The target is an HNH endonuclease from Thermaceae.

Target sequence (residues cited without a prefix): MSWREVLVIHKTLRGIGWESLLVDRGESGYRNEFLPDGRIVYPGEGLRGNQQPTGGNRILLEAYADKRPMRVFAREGPNRWCDLGKYRVEKVQYSWLPPERRYIYRFTLTPELSTDYESKLWL

Starting antibody Fv (heavy chain H: and light chain L:, each numbered sequentially): VH: EVQLLESGGGLEQPGGSLRLSCVVSGFNLGWDPMNWVRQAPGKGLEWVAIIADDETDIYHADSVKGRFTISRDDSKNTLFLQMNNLRAEDTAVYYCTTEVFLPREIDSFFWGQGTLVTVSS VL: DIVMTQSPLSLPVSPGEPASISCRSTQSLLRYDTSDVDWYLQKPGQSPQLLIYLAEKRLSGVPDRFSGSGSGTYFTLKISRVEAEDFGVYYCVQNLQPPGTFGQGTKLEIK

Predicted complex (target, then binder):
């Protein structure tokens, strides 16, 4: 997908939108952690100082509380994005980041199984 | 802070050549699409070229196709516009611009200050 | 190419008055449910700066006196109360088909 195709769906120039969020490989200064089980540890908004429960962080906190799915778009190169599908915010942590000497949010995102997939599970 | 600085403009004769440079700071070039946009004196903005990938995703406006070539050198963090067979209608201020992806922060659009190209006999 | 046509090309206003600028495209700019149109301001002696994206969304830091609206082929930028820093040339641009194409510009100038 091109960036403009993503932007029309994501509907904001910010990385965290109402129902979607953007990930990269750290080029933006945010370091996502991709877990072996397919979950993503997504750092909150704010590159300096203690992160606050405002802006994008508020959106993700509310998505956690409301169990609202979040579509994840990953940048794979210049003007090239991949739609990773829907995730839910499974866990929220606000914890000390020793190298940067500040508190940050860590949002654990888990892939959302479709209702059709769940209804077709034979186990 | 992201900054874009154009250079290489000047006075040239029709049929001449110029090479414009845009030095990027505060961000590593190679991750975001880069554009050249020009503005003739007293006129509006005109898109000239885009490079989104160094080999496979390059576009030029029909008015400059075959004469101008956009390129970049990631090791120098620099965008280029090679302008050959210059015409009087190429007289303009040339801006480099990019849509820099900065997730979770602010503004993702940056423009240089521009460099003047004058083509006259 | 998609042609973007702005009106008016010159708009004299006094500070404190409202202003309205229109932009019309030769074809629909709708992508999914959203029109892919941006608005720029170029102040005298400066590079263009983004004000509005996706027809209606204000860029962070842009005052709320600026608003964008429109659908399909017709778009409007409104300034509820013009201030001294608002004078310059306003451009609409389509991003539906690369490369983007700009309108001719509207010069907002002191009456």
């Amino acid at each position: 997908m091109s960036w403009r195709e993503v932007l029309v769906i994501h509907k904001t120039l910010r990385g965290i939108g109402w129902e979607s969020l953007l990930v990269d490989r750290g080029e933006s200064g945010y370091r996502n952690e991709f877990l072996p089980d397919g979950r993503i540890v997504y750092p909150g908004e704010g590159l300096r100082g203690n992160q606050q429960p405002t802006g994008g962080n508020r959106i993700l906190l509310e998505a956690y509380a409301d169990k609202r799915p979040m579509r994840v778009f990953a940048r794979e190169g210049p003007n090239r994005w991949c739609d990773l599908g829907k995730y839910r915010v499974e866990k929220v942590q606000y914890s000390w980041l020793p190298p940067e000497r500040r508190y940050i949010y860590r949002f654990t995102l888990t892939p959302e199984l479709s209702t059709d997939y769940e209804s077709k599970l034979w186990l | 802070e992201v900054q874009l600085l154009e250079s290489g403009g000047g006075l040239e004769q029709p049929g001449g050549s110029l090479r414009l440079s845009c030095v990027v700071s505060g961000f590593n070039l190679g991750w975001d699409p880069m554009n050249w946009v020009r503005q003739a004196p007293g006129k509006g903005l005109e898109w000239v070229a885009i490079i989104a990938d160094d080999e496979t995703d390059i576009y030029h406006a029909d008015s400059v196709k075959g004469r101008f070539t956009i390129s970049r050198d990631d090791s120098k963090n620099t965008l280029f516009l090679q302008m050959n067979n210059l015409r009087a209608e190429d007289t303009a201020v040339y801006y480099c611009t990019t849509e820099v992806f900065l997730p979770r922060e602010i503004d993702s659009f940056f423009w240089g200050q521009g460099t003047l190209v004058t083509v006259s006999s | 190419d998609i042609v973007m046509t702005q009106s008016p090309l010159s708009l004299p206003v006094s500070p404190g008055e409202p202003a309205s600028i229109s932009c019309r495209s030769t074809q629909s700019l709708l992508r999914y449910d959203t029109s892919d149109v941006d608005w720029y301001l170029q102040k005298p002696g400066q590079s263009p700066q983004l004000l509005i994206y996706l027809a209606e969304k204000r860029l962070s830091g842009v005052p709320d006196r600026f608003s964008g609206s429109g659908s399909g082929t017709y778009f409007t930028l409104k300034i509820s109360r013009v201030e001294a820093e608002d004078f310059g040339v306003y451009y609409c641009v389509q991003n539906l088909q690369p490369p983007g194409t700009f309108g001719q510009g509207t010069k907002l100038e002191i009456k």

Every structure and binding outcome here comes from computational prediction, and none from measurement.

## Trial 1: Both CDR3 loops

H:Leu102 only grazes Ser28, and L:Pro98 has no lasting target contact. H:Arg104 lies against Ile16, Tyr30, Tyr42 and Glu45 and hydrogen-bonds to Asn32, Tyr42 and the Pro43 backbone. Would H:Leu102→Arg + H:Arg104→Gly + L:Pro98→Asp tighten or loosen the predicted grip?

Result: Tighten it, in the model, and this variant becomes the parent, the design to beat. H:Gly104 hydrogen-bonds to Tyr42 through its backbone, H:Arg102 brushes Tyr30 and Leu47, and L:Asp98 stays off the target. The lost arginine contacts make the gain surprising. Glycine may let the loop settle better, but no mutation can be credited alone.

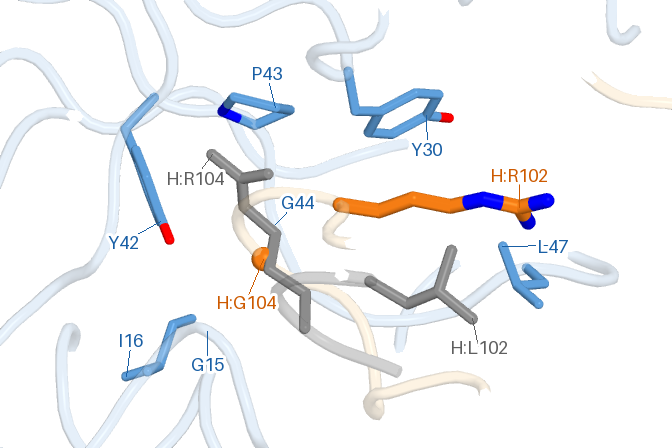
H:Arg104→Gly and H:Leu102→Arg near Tyr30, Tyr42 and Leu47, with old side chains gray, new ones orange and target residues blue. Only one of the repeated predictions is pictured each time, with dashes for its possible hydrogen bonds; the description keeps to bonds found in a majority of the models.

## Trial 2: Heavy positions 101 and 107

In CDR-H3, H:Phe101 rests on Arg75 and Trp81, while H:Asp107 touches Leu13 and shares a backbone hydrogen bond with it. Would you expect H:Phe101→Trp + H:Asp107→Met to loosen the hold?

Result: No, the predicted hold tightens, and both mutations enter the parent. H:Trp101 spreads across Gly15, Leu22, Val23, Asp24 and Trp81, and its backbone bonds to Arg75. H:Met107 keeps the Leu13 contacts and reaches Trp3. A larger ring and an uncharged chain plausibly suit these largely hydrophobic patches, though their shares cannot be separated.

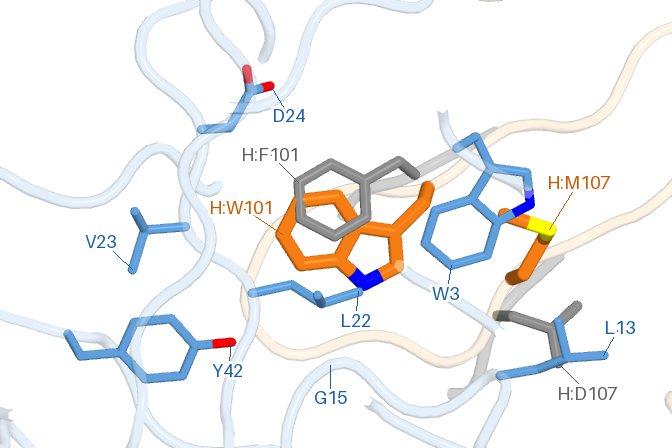
H:Phe101→Trp and H:Asp107→Met with Trp3, Leu13, Leu22 and Val23.

## Trial 3: Heavy position 53

H:Asp53, in CDR-H2, sits against Pro78 and forms a salt bridge with Arg80. Is H:Asp53→Tyr predicted to be beneficial, detrimental or neutral?

Result: Strongly detrimental in the prediction, so the parent stays. Tyrosine still touches Pro78 but cannot form the salt bridge. The missing charge, perhaps with the added bulk, is the likely cost.

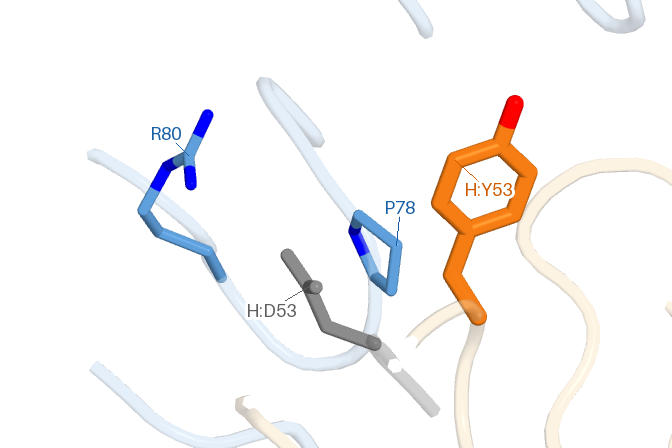
H:Asp53→Tyr beside Pro78 and Arg80.

## Trial 4: Heavy position 103

H:Pro103, in the middle of CDR-H3, nestles against Asp24, Tyr30 and Asn32. What is the expected effect of H:Pro103→Tyr on binding?

Result: It is expected to diminish binding greatly and is dropped. The variant cannot be placed reliably on the target, so its contacts are unknown. Proline is compact and restrains the backbone, and tyrosine may both crowd the site and let the loop lose its shape.

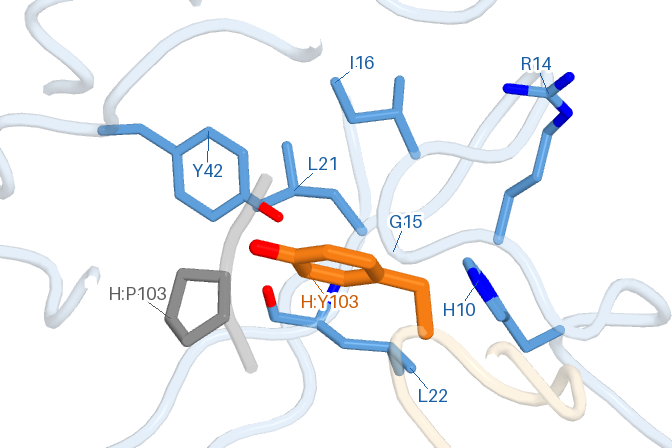
H:Pro103→Tyr laid onto the parent's pose, with Arg14, Ile16, Leu22 and Tyr42.

## Trial 5: Heavy position 52

H:Ala52, in CDR-H2, touches Pro78. Is the H:Ala52→Ser variant predicted to bind more tightly than the parent?

Result: No, less tightly in the model, and alanine stays. Serine makes no lasting contact, and nearby H:Trp31 loses touch with Arg25 and Arg75. A short polar side chain probably offers too little packing surface to this target loop.

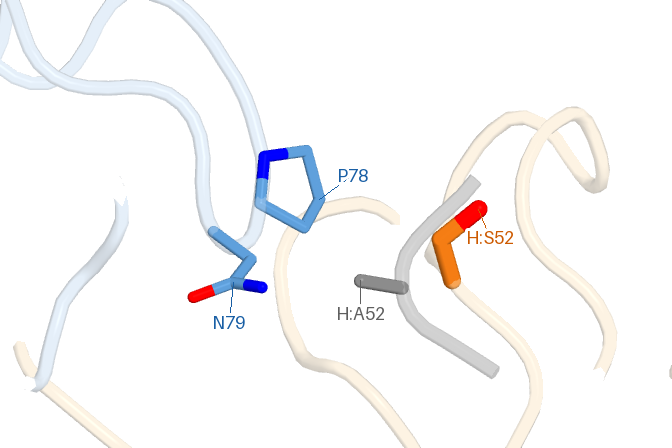
H:Ala52→Ser beside Pro78 and Asn79.

## Trial 6: Light position 53

The framework residue L:Tyr53 lies across Leu7, Thr12 and Leu13 and hydrogen-bonds to the Leu13 backbone. Would L:Tyr53→Pro tighten or loosen the predicted grip?

Result: Loosen it sharply, by prediction, and the parent stands. No dependable bound arrangement emerges. Proline lacks both the aromatic surface and the hydroxyl, and it may also distort the strand leading into CDR-L2.

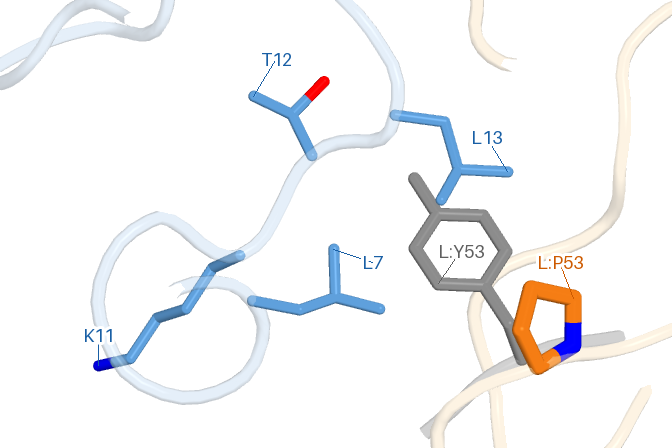
L:Tyr53→Pro with Leu7, Thr12 and Leu13.

## Trial 7: Light position 54

L:Leu54, in CDR-L2, meets Leu7 and Val8 on a target helix. Would you expect L:Leu54→Val to loosen the hold?

Result: Yes, the modelled hold loosens, and leucine is kept. Valine touches Leu7 but no longer Val8. It is hydrophobic too, but apparently too short to span both.

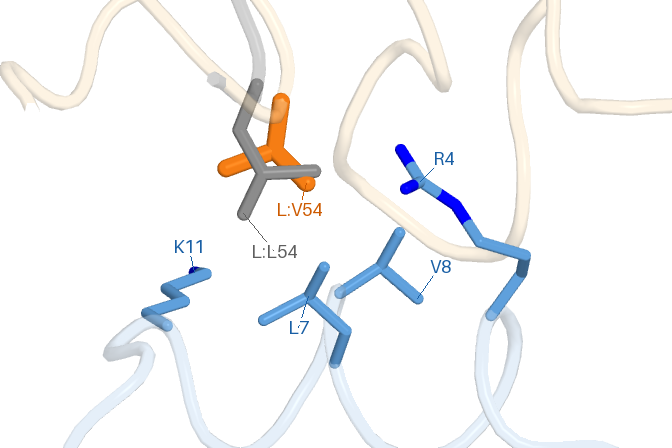
L:Leu54→Val facing Leu7 and Val8.

## Trial 8: Light positions 31 and 54

L:Arg31, in CDR-L1, lies along Arg4, Glu5 and Val8, on the helix where L:Leu54 meets Leu7 and Val8. Is L:Arg31→Gln + L:Leu54→Tyr predicted to be beneficial, detrimental or neutral?

Result: Highly detrimental in the prediction, and neither mutation is kept. The model finds no convincing placement. Tyrosine may be too bulky for leucine's spot, but a cost from glutamine cannot be excluded.

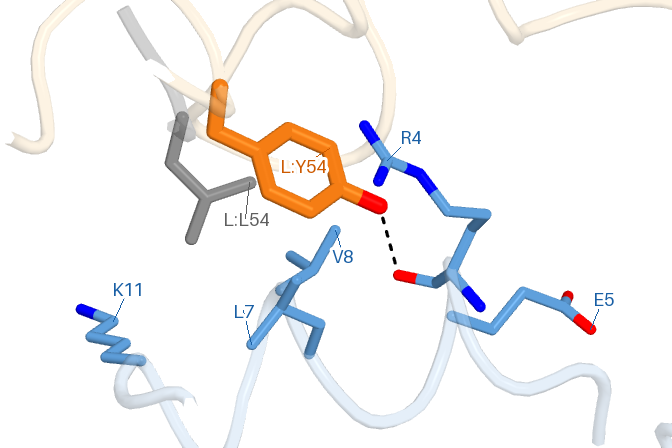
L:Leu54→Tyr near Leu7, Val8 and Lys11.

## Trial 9: Light positions 31 and 59

L:Arg31 contacts Arg4, Glu5 and Val8, while L:Leu59 in CDR-L2 only skims Leu13. What is the expected effect of L:Arg31→Ile + L:Leu59→Ile on binding?

Result: Little or no effect is expected, and the parent is retained. Each isoleucine reproduces the contacts of the residue it replaces. Position L:31 therefore seems to need packing surface more than positive charge, which casts some suspicion on the tyrosine in trial 8.

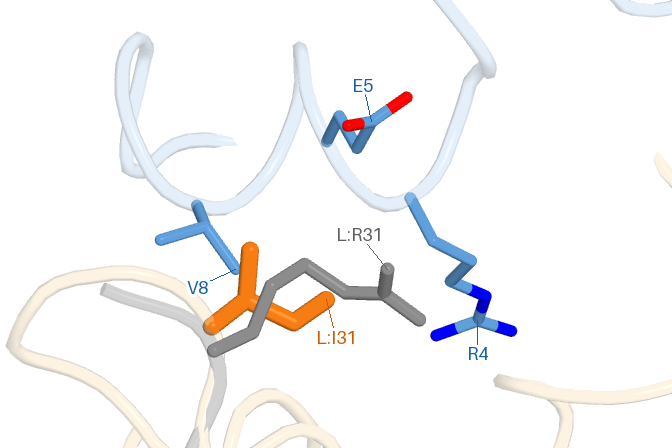
L:Arg31→Ile with Arg4, Glu5 and Val8.

## Trial 10: CDR-H2, CDR-L1 and CDR-L2

H:Asp57 touches Asn79. L:Thr34 rests on Val8 and hydrogen-bonds to Lys11, and L:Leu54 covers Leu7 and Val8. Is the H:Asp57→Asn + L:Thr34→Val + L:Leu54→Asp variant predicted to bind more tightly than the parent?

Result: No, far less tightly by prediction, with no trustworthy pose, and it is discarded. Aspartate would put a charge against hydrophobic side chains, and valine has no hydroxyl to offer Lys11. Either could be responsible, and the heavy-chain mutation may contribute.

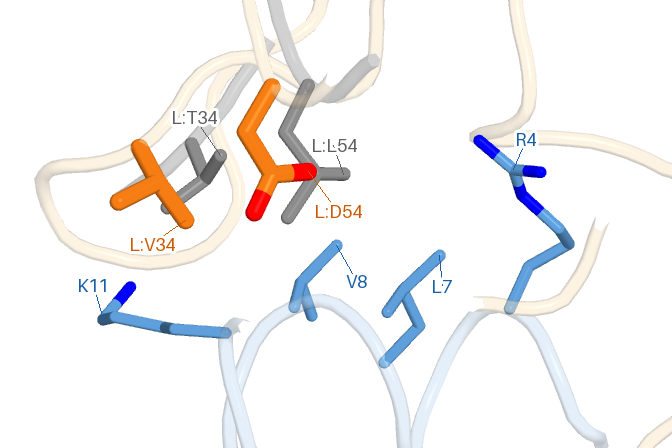
L:Leu54→Asp and L:Thr34→Val laid onto the parent's pose, near Leu7, Val8 and Lys11.

## Trial 11: Heavy position 52 again

H:Ala52 offers only a methyl group to Pro78. Would H:Ala52→Tyr tighten or loosen the predicted grip?

Result: Tighten it greatly, in the model, and this variant becomes the parent. The tyrosine settles against Asn79 instead of Pro78. Since serine lost ground here, the benefit probably comes from the ring's reach and surface more than from a hydroxyl. The contact change alone hardly explains so large a gain.

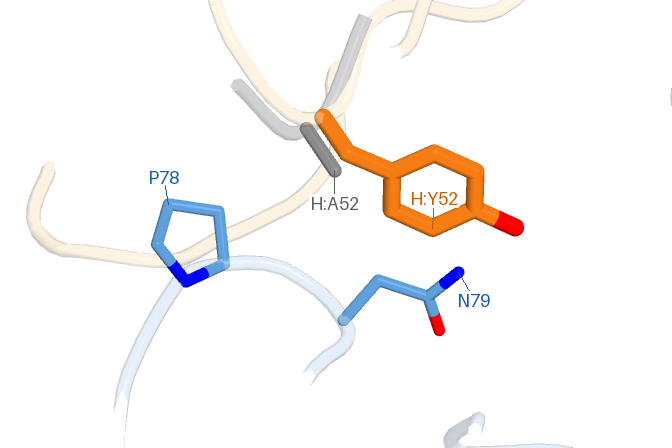
H:Ala52→Tyr beside Pro78 and Asn79.

## Trial 12: CDR-H3, CDR-L1 and CDR-L3

H:Glu105 touches Leu47 and shares a backbone hydrogen bond with Gly15. L:Tyr32 covers Glu5, Val8 and Ile9, and L:Gly100 has no persistent contact. Would you expect H:Glu105→Leu + L:Tyr32→Arg + L:Gly100→Ser to loosen the hold?

Result: Yes, the predicted hold loosens greatly, and the parent stays. The bound position becomes uncertain. Arginine may be a poor substitute for a ring against Val8 and Ile9, but the other mutations could also unsettle their loops.

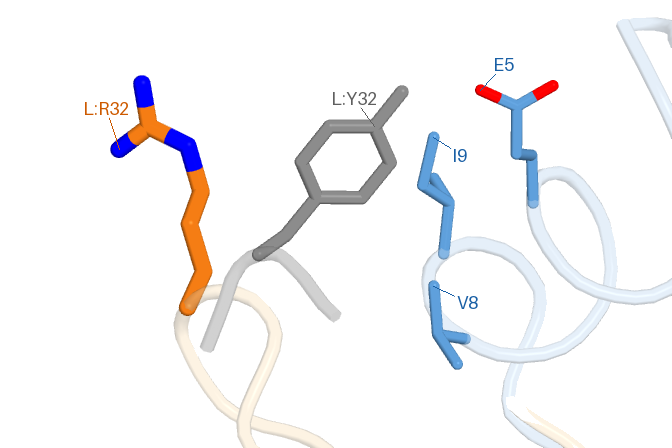
L:Tyr32→Arg laid onto the parent's pose, with Glu5, Val8 and Ile9.

## Trial 13: Heavy 104, light 38 and 95

H:Gly104 now makes a backbone hydrogen bond with the Gly46 backbone. L:Asp38 forms a salt bridge with Arg4, which L:Asn95 also touches. Is H:Gly104→Asp + L:Asp38→Thr + L:Asn95→Asp predicted to be beneficial, detrimental or neutral?

Result: Detrimental in the prediction, so none is adopted. L:Thr38 leaves the interface, but L:Asp95 supplies a replacement bridge to Arg4. H:Asp104 loses the backbone bond and only brushes the stretch from Pro43 to Gly46. With the bridge replaced, suspicion falls on H:Asp104 and its charge near Glu45, although it is not tested alone.

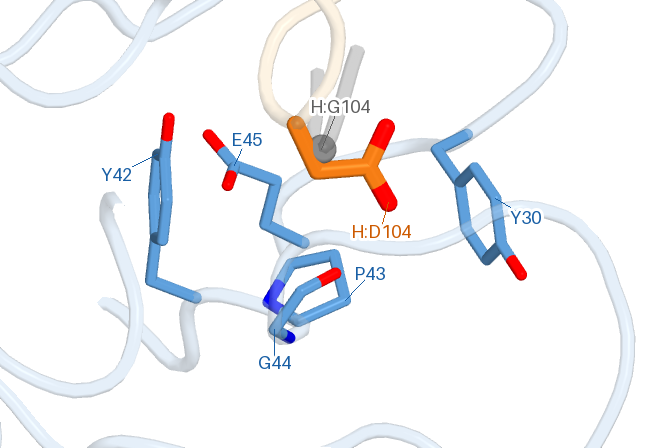
H:Gly104→Asp near Tyr42, Pro43, Gly44 and Glu45.

## Trial 14: Light position 36

L:Asp36, in CDR-L1, also forms a salt bridge with Arg4. What is the expected effect of L:Asp36→Thr on binding?

Result: Essentially none is expected, and the parent is unchanged. Threonine just reaches Val8, and both its predecessor's bridge and that of L:Asp38 disappear. The L:Asn95 backbone gains a hydrogen bond to Arg4, which may compensate. These salt bridges appear less important than their charges suggest.

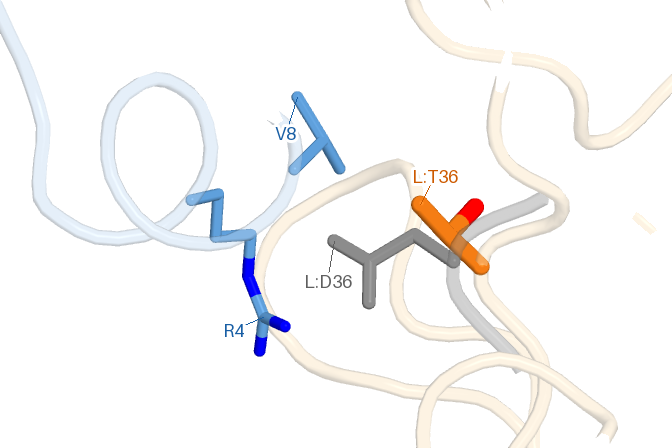
L:Asp36→Thr with Arg4 and Val8.

## Trial 15: Heavy 102, light 31 and 60

H:Arg102 now rests on Ser28, close to the similarly charged Arg75. L:Arg31 contacts Arg4, Glu5 and Val8, and L:Ser60 grazes Arg14. Is the H:Arg102→Leu + L:Arg31→His + L:Ser60→Met variant predicted to bind more tightly than the parent?

Result: No, less tightly in the model, and it is set aside. H:Leu102 touches Ser28, Gly29 and Leu47, L:His31 misses Arg4, and L:Met60 still only grazes Arg14. The H:Trp101 bond to Arg75 and the L:Asp38 bridge vanish, while H:Asp32 gains a bridge to Arg75. These mixed changes point to no single cause.

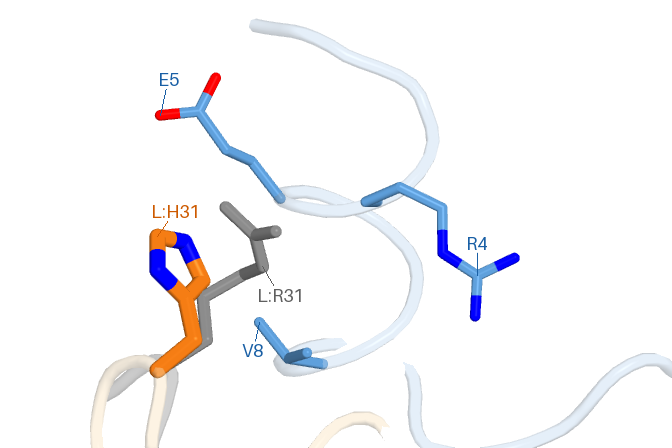
L:Arg31→His with Arg4, Glu5 and Val8.

## What the predictions favor

The best design comes from trial 11 and is predicted to bind far better than the start. It carries H:Ala52→Tyr + H:Phe101→Trp + H:Leu102→Arg + H:Arg104→Gly + H:Asp107→Met + L:Pro98→Asp.

Final sequence: VH: EVQLLESGGGLEQPGGSLRLSCVVSGFNLGWDPMNWVRQAPGKGLEWVAIIYDDETDIYHADSVKGRFTISRDDSKNTLFLQMNNLRAEDTAVYYCTTEVWRPGEIMSFFWGQGTLVTVSS VL: DIVMTQSPLSLPVSPGEPASISCRSTQSLLRYDTSDVDWYLQKPGQSPQLLIYLAEKRLSGVPDRFSGSGSGTYFTLKISRVEAEDFGVYYCVQNLQDPGTFGQGTKLEIK

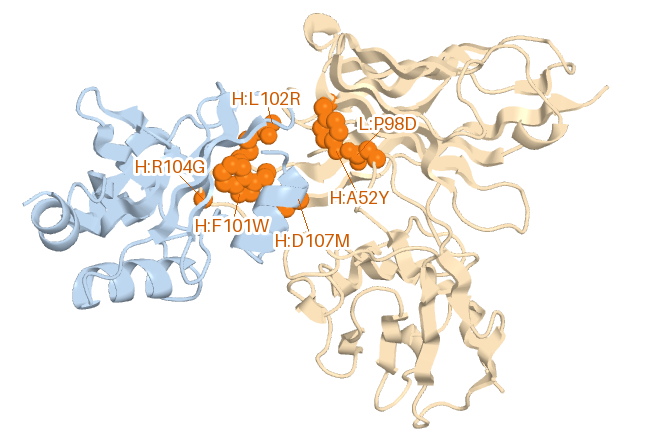
The final complex, with the target pale blue, the binder pale orange and side chains that differ from the start as orange spheres.

On the heavy chain, the predictions favor tyrosine at H:52 against Asn79, with aspartate kept at H:53 and H:Trp31 lying along Arg75 to Pro78. In CDR-H3 they favor proline at H:103 and, from grouped mutations only, tryptophan at H:101 on Leu22, Val23 and Trp81, glycine at H:104, and methionine at H:107 on Trp3 and Leu13. This loop also bonds backbone to backbone with Leu13, Gly15 and Gly46.

On the light chain, they favor well-fitted hydrophobic cover from Leu7 to Leu13: tyrosine at L:53, leucine at L:54 and, less certainly, tyrosine at L:32 and threonine at L:34. Position L:31 tolerates isoleucine, and the L:36 salt bridge appears dispensable.

The clearest things to avoid are serine at H:52, tyrosine at H:53 or H:103, proline at L:53 and valine at L:54. Bulk or charge at L:54 and aspartate at H:104 are also suspect, though they appear only alongside other mutations.